The target is D,D-heptose 1,7-bisphosphate phosphatase from Oscillatoriales.

Target sequence, possibly a single domain: MAKLLFLDCDGTIRQPASGKKFIDNPQDQCAIPGADKAIANYHQQGYLCIGVTNQGGVASGYKSLEDTIAEQSHTLKLFPELEIIYFCPDYEGQICWKVTRDGERKIFDADGNFRKPGTGMLLLAASEFEGILAESTMAGDRPEDEAAAMAAGVTFLWADVWRKSTSV

Starting minibinder sequence: QTELEALLREYMELSRLYEELMFAAARVKESLSSSSADSAALAKELAELEKEAKEVQKLYKKAKREYYEEVKATRRARRSQ

Modelled complex:
Amino acid sequence: MAKLLFLDCDGTIRQPASGKKFIDNPQDQCAIPGADKAIANYHQQGYLCIGVTNQGGVASGYKSLEDTIAEQSHTLKLFPELEIIYFCPDYEGQICWKVTRDGERKIFDADGNFRKPGTGMLLLAASEFEGILAESTMAGDRPEDEAAAMAAGVTFLWADVWRKSTSV
Amino acid sequence: QTELEALLREYMELSRLYEELMFAAARVKESLSSSSADSAALAKELAELEKEAKEVQKLYKKAKREYYEEVKATRRARRSQ
């Protein structure tokens, strides 16, 4: 049984390194100040640290699926304590990609509810890691992050508050 | 549909539209800096996209505030029970 730390990515742990409004290639990212320390602190306390991100830019054609997968792989290099990133590339919430340092895998579920504020990515991670959602925490900077956490029974912290936290 | 769900959906739709306009503006800006052909037309298109993005930004910020006010009201009602 595990405590999970769910993390939104854009605006919570990473930002464009170029200063552009959006990440437009996988290497154009850097850690938001304080995110690396906060992840490390949660990891030291036994949390399994998990990225959960909506990637609607794939559906809109803003970026390719291949680049989006590579973007998450690069984020995993930026944060050694981050175990895995789940992302939902579609507006319908039926597709979830799992990205680890060892590769990637697609999951299709018509009832998956993977796109936040849906809980599908949180529930999938809890199932895969035997997570205790009631003892887990989520950090994010958008309303859909808060709504997903609340619906899953997960404690929610706004990203700016979370980046300053040192313990639970 | 609850009021919270409707407000969240409106915010997410407006936020999506804002991001799409900003993406379109970024593409026009890139074309403008890499080519002088049709630069007056591209500059006009960029100005129109930026104006529309600014208007949508006002709408999604308003929707965000309305959502948060409804969340606070819901939480306050629960605590008073």
């Amino acid at each position: 049984m595990a405590k999970l730390l769910f993390l939104d990515c854009d605006g919570t742990i990473r930002q464009p390194a170029s200063g552009k409004k959006f990440i437009d290639n996988p290497q154009d990212q850097c850690a938001i100040p304080g995110a690396d320390k906060a992840i490390a602190n949660y990891h030291q306390q036994g949390y399994l640290c998990i990225g959960v991100t909506n990637q609607g830019g794939v559906a809109s054609g803003y970026k390719s699926l291949e680049d989006t997968i590579a973007e998450q792989s690069h984020t995993l290099k930026l944060f050694p304590e981050l175990e895995i990133i789940y992302f939902c590339p579609d507006y319908e919430g039926q597709i979830c990609w799992k990205v680890t340092r060892d590769g990637e895998r697609k999951i299709f579920d018509a009832d998956g509810n993977f796109r936040k504020p849906g809980t599908g990515m949180l529930l999938l991670a809890a199932s895969e890691f035997e997570g205790i959602l009631a003892e887990s925490t989520m950090a994010g900077d958008r309303p859909e992050d808060e709504a997903a956490a609340m619906a899953a029974g997960v404690t929610f912290l706004w990203a700016d508050v979370w980046r300053k936290s040192t313990s639970v | 549909q609850t009021e919270l769900e409707a407000l969240l959906r409106e915010y997410m739709e407006l936020s999506r539209l804002y991001e799409e306009l900003m993406f379109a503006a970024a593409r026009v800006k890139e074309s403008l800096s890499s080519s002088s052909a049709d630069s007056a037309a591209l500059a006009k298109e960029l100005a129109e996209l930026e104006k529309e993005a600014k208007e949508v930004q006002k709408l999604y910020k308003k929707a965000k505030r309305e959502y948060y006010e409804e969340v606070k009201a819901t939480r306050r009602a629960r605590r008073s029970q």

All structures and binding effects described here are predicted by computation, not measured in a laboratory.

The first trial makes four changes to the binder: Arg16Thr, Tyr18Leu, Arg75Gln and Arg76Ala. On helix 1, Arg16 rests against target Tyr91 and Tyr18 grazes target Lys21. On helix 2, Arg75 forms a salt bridge with target Glu146, while Arg76 has no lasting contact. This variant has lower predicted affinity than the starting design, which remains the current lead. It cannot be placed reliably on the target. Shortening residue 16 and removing the charge at 75 could each cost a contact, but their effects cannot be separated.

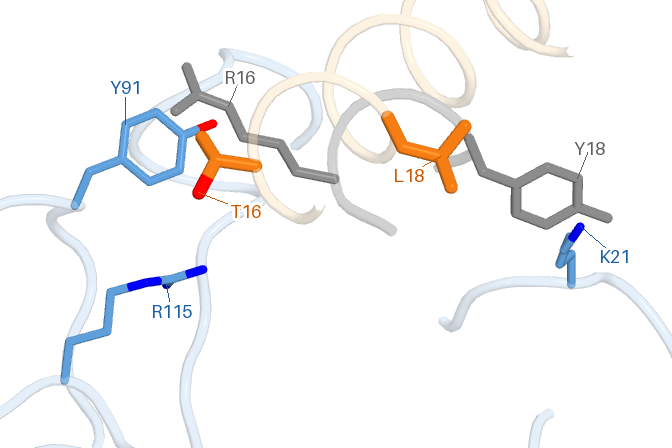
Arg16Thr and Tyr18Leu near target Lys21, Tyr91 and Arg115, with old side chains in gray, new ones in orange and target residues in blue. Dashes in these pictures mark polar contacts in a single prediction; the description keeps to bonds found in a majority of the models.

The second trial is Phe23Ser, on helix 1, where the binder's phenyl ring lies against target Tyr62. The change greatly decreases predicted affinity and is dropped. No dependable binding arrangement emerges. Serine is small and polar, so it probably leaves bare a surface that the ring covered.

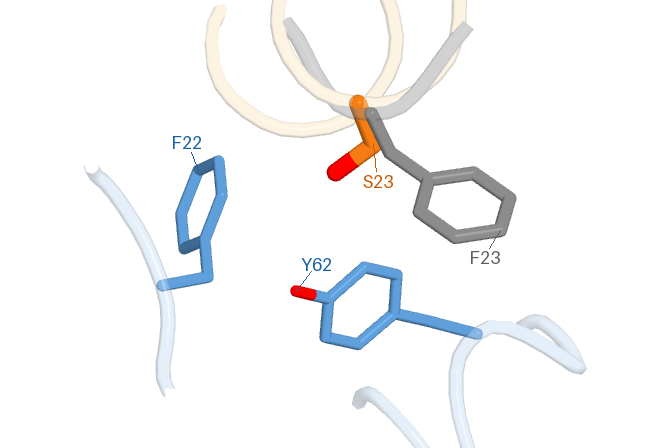
Phe23Ser, laid onto the earlier design's pose, with target Phe22 and Tyr62.

The third trial, Arg75Pro, replaces the binder arginine that pairs with target Glu146. Its predicted effect on binding is strongly unfavorable, and it is not kept. The variant's position on the target is uncertain. Proline removes the charge, but it also lacks a backbone amide hydrogen and may distort helix 2, so this result does not measure the worth of the salt bridge alone.

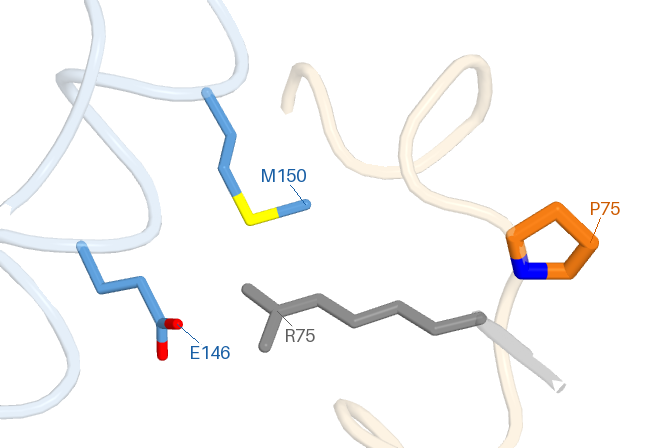
Arg75Pro, overlaid on the earlier pose, beside target Glu146 and Met150.

The fourth trial combines Leu8Phe with Arg16Thr. Binder Leu8 sits against target Pro117 and Pro143, and Arg16 against target Tyr91. Relative to the current lead, the pair makes the modelled interaction much weaker, and both are discarded. Again there is no trustworthy model of the complex. A phenyl ring may be too bulky beside the prolines, though Arg16Thr, shared with the first trial, could equally be responsible.

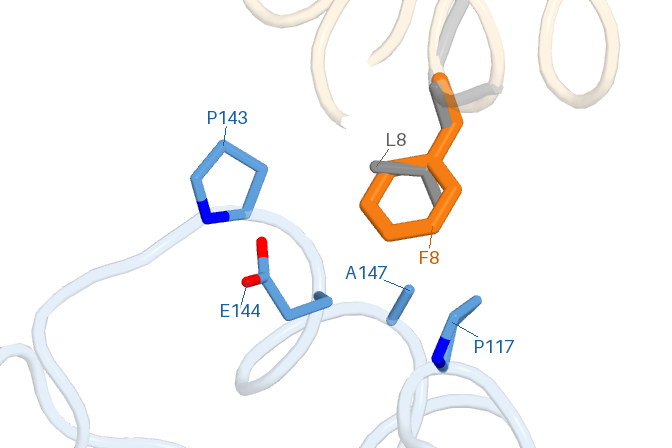
Leu8Phe, superimposed on the earlier pose, among target Pro117, Pro143, Glu144 and Ala147.

The fifth trial is Ala26Glu, at a helix 1 position that makes no consistent contact with the target. It seems to help predicted binding greatly, and the variant becomes the current lead. Glu26 reaches target Tyr62, the ring that binder Phe23 also touches, so the longer side chain probably extends this patch. The gain comes even though binder Glu30 now lies near the like charge of target Asp24.

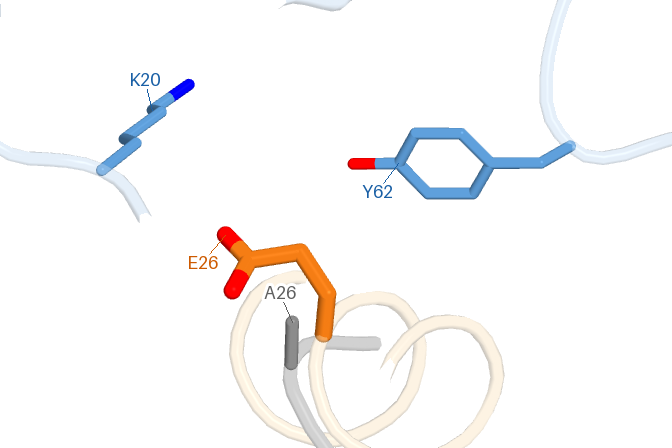
Ala26Glu with target Lys20 and Tyr62.

The sixth trial brings together Glu19Asp, Phe23Arg, Glu26His and Arg75Val. In the current lead, Glu19 and Arg75 form salt bridges with target Arg142 and Glu146, respectively. Glu26 touches target Tyr62, and Phe23 nestles among target Phe22, Gly57, Ser60 and Tyr62. The set appears highly detrimental to predicted binding and is set aside. It yields no reliable bound structure. Putting a charge into the aromatic surroundings of position 23 is a plausible cause, but all four changes disturb existing contacts.

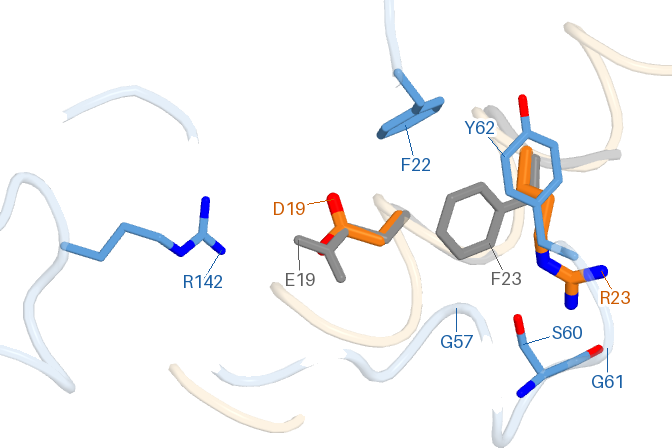
Phe23Arg and Glu19Asp, laid onto the earlier pose, with target Phe22, Gly57, Ser60, Gly61, Tyr62 and Arg142.

The seventh trial is Met22Glu, on helix 1, where the binder's methionine leans on target Phe22. Predicted affinity increases over the current lead, and the change is carried forward. Glu22 keeps the contact with that ring, lies along target Lys21 and forms a salt bridge with it. Glutamate likely suits this spot because its methylene groups can meet the ring while its carboxylate meets the lysine.

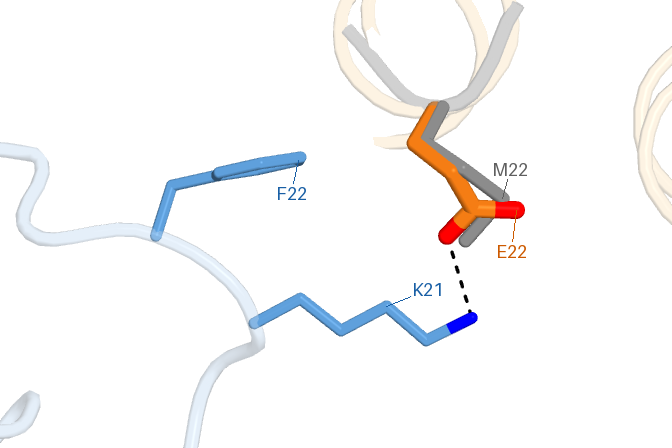
Met22Glu beside target Lys21 and Phe22.

The eighth trial pairs Leu8Ile with Glu30Asp. Binder Leu8 contacts target Pro117 and Pro143, while Glu30 is close to the negative charge of target Asp24. Together the changes increase computed affinity, and both enter the current lead. Ile8 keeps both prolines and adds target Ala147, whereas Asp30 is still near Asp24. Elsewhere, binder Glu26 gains contact with target Phe22, and binder Glu19 loses its salt bridge to target Arg142. A better fit of the branched side chain is a reasonable explanation, although neither change is tested alone.

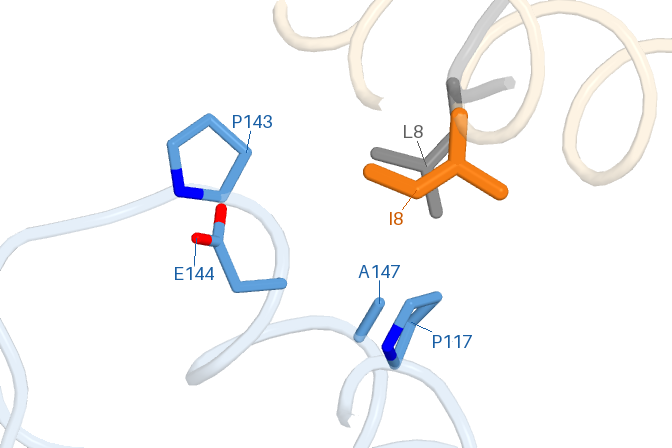
Leu8Ile among target Pro117, Pro143, Glu144 and Ala147.

The ninth trial is Glu20Ile with Lys64Ile. Glu20, on helix 1, hydrogen bonds to target Tyr91, and Lys64, on helix 2, lies against target Pro143. The predicted effect is strongly unfavorable, so the current lead stands. Ile20 cannot make the hydrogen bond and only brushes target Ser60 and Tyr91. Ile64 still meets Pro143, but binder Ile8 and Tyr67 lose it, and Ile8 also loses target Ala147. New contacts from binder Tyr11 to target Glu144 and binder Tyr68 to target Glu146 evidently do not compensate. The cost may lie in the lost hydrogen bond, the rearrangement around Pro143, or both.

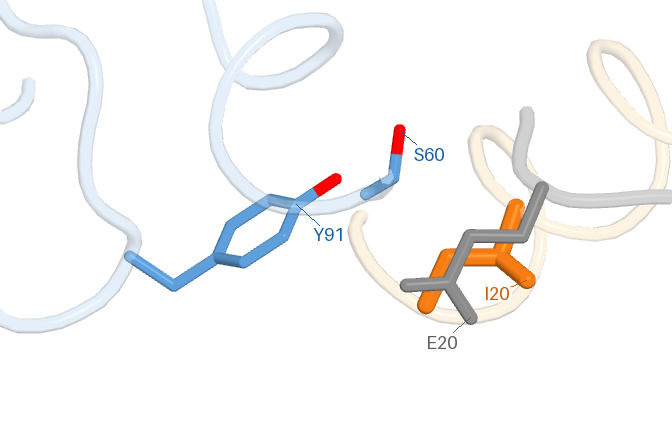
Glu20Ile near target Ser60 and Tyr91.

The tenth trial, Phe23Leu, replaces the binder ring that touches target Phe22, Gly57, Ser60 and Tyr62. It makes the predicted interaction much weaker and is not adopted. Of those partners, Leu23 retains only Tyr62. Contacts shift elsewhere too: binder Glu20 loses its hydrogen bond to target Tyr91, and binder Glu22 its salt bridge to target Lys21. Taken with the serine result, this suggests that hydrophobicity is not enough and that the site needs the ring's size and flat shape.

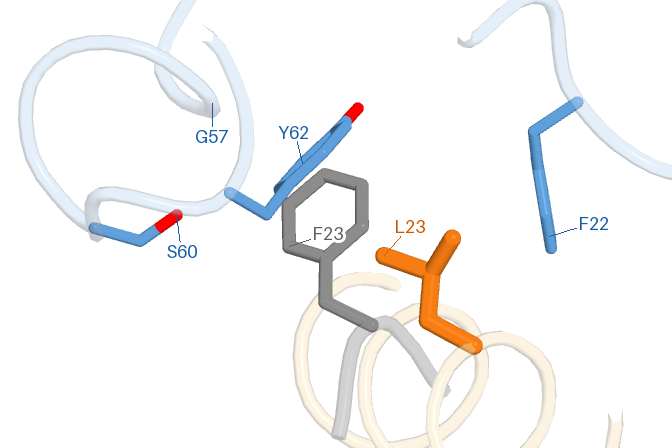
Phe23Leu with target Phe22, Gly57, Ser60 and Tyr62.

The eleventh trial is Arg75Lys, again at the binder's salt bridge to target Glu146. It seems to matter little for predicted binding, and the current lead keeps arginine. Lys75 makes only glancing contact with Glu146. A close salt bridge therefore looks dispensable, at least while a long, positive, helix-compatible residue remains. Proline offers none of those properties.

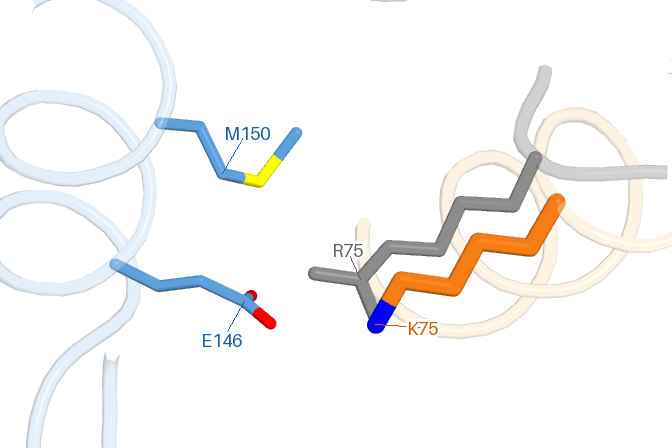
Arg75Lys beside target Glu146 and Met150.

The twelfth trial combines Glu19Asp, Glu20Asn, Phe23Val and Arg75Leu. Binder Glu19 now just grazes target Phe22, Glu20 hydrogen bonds to target Tyr91, Phe23 occupies its site by target Tyr62, and Arg75 pairs with target Glu146. The combination appears very detrimental to modelled binding and is dropped. Asp19 contacts target Phe22 and restores a salt bridge to target Arg142. However, Asn20 loses the hydrogen bond, Val23 no longer reaches target Gly57 or Ser60, and Leu75 has no stable partner. The result fits the earlier losses at position 23, without isolating that position.

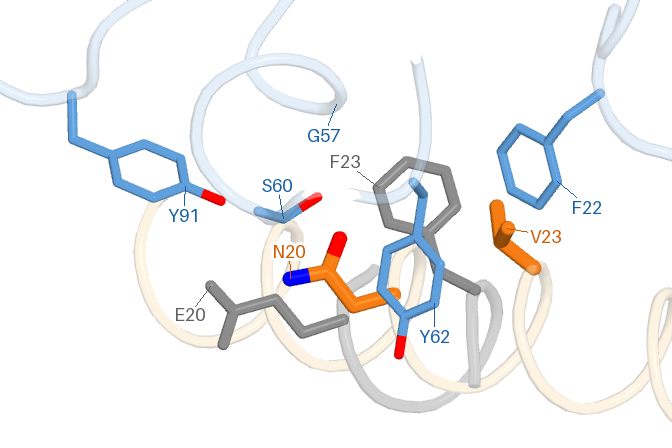
Phe23Val and Glu20Asn with target Phe22, Gly57, Ser60, Tyr62 and Tyr91.

The thirteenth trial introduces Ala6Arg, Leu7Val, Ala25Ile and Val71Ser. The three helix 1 residues have no regular contact with the target, while Val71, on helix 2, touches target Met150. This variant has higher predicted affinity and becomes the current lead, with all four changes. Ser71 hydrogen bonds to target Glu146. Binder Tyr67 gains contact with target Glu146 and Ala147, including a hydrogen bond to the latter's backbone, while binder Arg27 loses one to the backbone of target Tyr62. A small hydroxyl side chain may suit the carboxylate and let Tyr67 settle closer. The other three positions still do not engage the target, but could contribute indirectly.

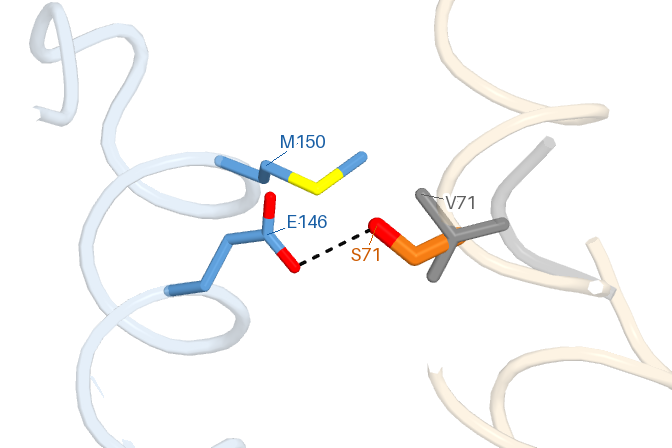
Val71Ser near target Glu146 and Met150.

The fourteenth trial makes the changes Ser15Thr, Glu20Ala, Arg27Leu and Tyr60His. Binder Ser15 hydrogen bonds to target Arg142, Glu20 to target Tyr91, and Arg27 to the backbone of target Gly61 while resting on target Tyr62. Binder Tyr60 skims Arg142. Predicted affinity is essentially unaltered, and none of the changes is kept. All of these hydrogen bonds disappear, and Ala20 and His60 are left without partners, but Leu27 stays against Tyr62 and binder Glu19 regains its salt bridge to Arg142. Either that bridge offsets the losses or the hydrogen bonds contribute little. Losing the Tyr91 bond thus seems insufficient to explain the ninth and twelfth trials.

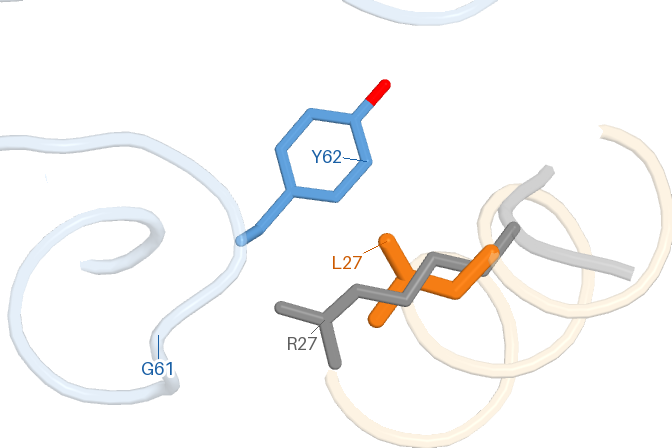
Arg27Leu beside target Gly61 and Tyr62.

The fifteenth trial is Tyr68Leu, on helix 2, where the binder's tyrosine touches target Pro143 and Trp158. Its computed effect on binding is about neutral, and tyrosine stays. Leu68 keeps Trp158 but loses Pro143, perhaps at little cost because other binder residues also surround that proline.

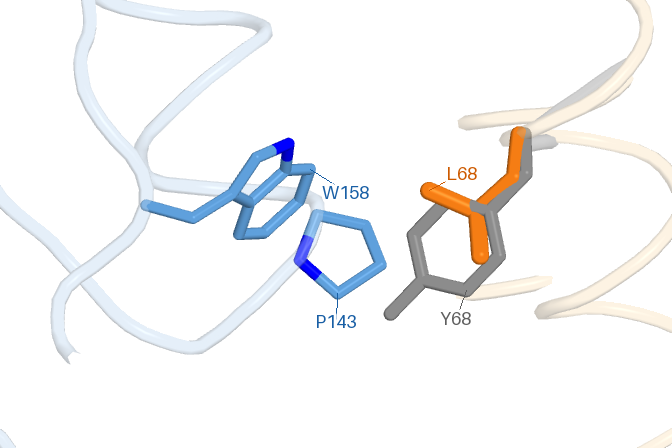
Tyr68Leu with target Pro143 and Trp158.

The best design overall comes from the thirteenth trial. It carries Ala6Arg, Leu7Val, Leu8Ile, Met22Glu, Ala25Ile, Ala26Glu, Glu30Asp and Val71Ser. It is predicted to bind far better than the starting design, and its interface is modelled with confidence.

Final sequence: QTELERVIREYMELSRLYEELEFAIERVKDSLSSSSADSAALAKELAELEKEAKEVQKLYKKAKREYYEESKATRRARRSQ

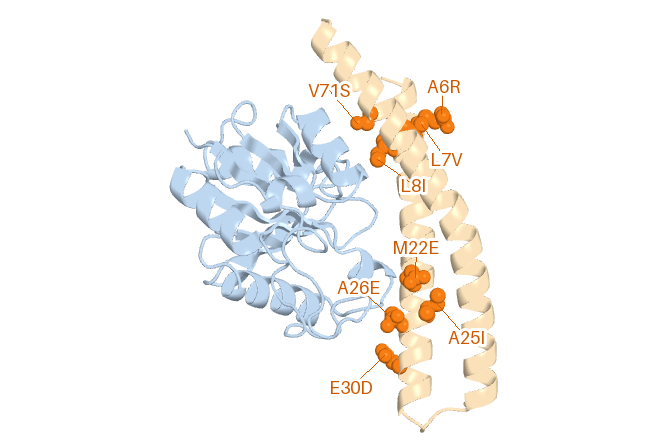
The whole final complex, with the target in pale blue, the binder in pale orange and side chains that differ from the start as orange spheres.

The predictions favor a binder that covers two patches on this target. At the first, around target Phe22 and Tyr62, the clearest requirement is phenylalanine at binder position 23. Glutamates at 22 and 26 each improve predicted binding, and both lie against target Lys21 and Phe22 in the final model, although the salt bridge from Glu22 does not persist there.

At the second patch, around target Pro117, Pro143, Glu146 and Ala147, the predictions favor a branched aliphatic residue at binder position 8 and a small hydrogen bond donor at 71, both on evidence from combined changes. Binder Tyr11, Met12, Lys64 and Tyr67 complete this surface. Position 68 accepts tyrosine or leucine, and 75 accepts arginine or lysine. The hydrogen bonds from positions 15, 20 and 27 look negotiable.

The predictions argue most firmly against smaller side chains at 23 and proline at 75. Phenylalanine at 8, threonine at 16 and isoleucine at 20 or 64 also deserve caution, though each appears only alongside other changes.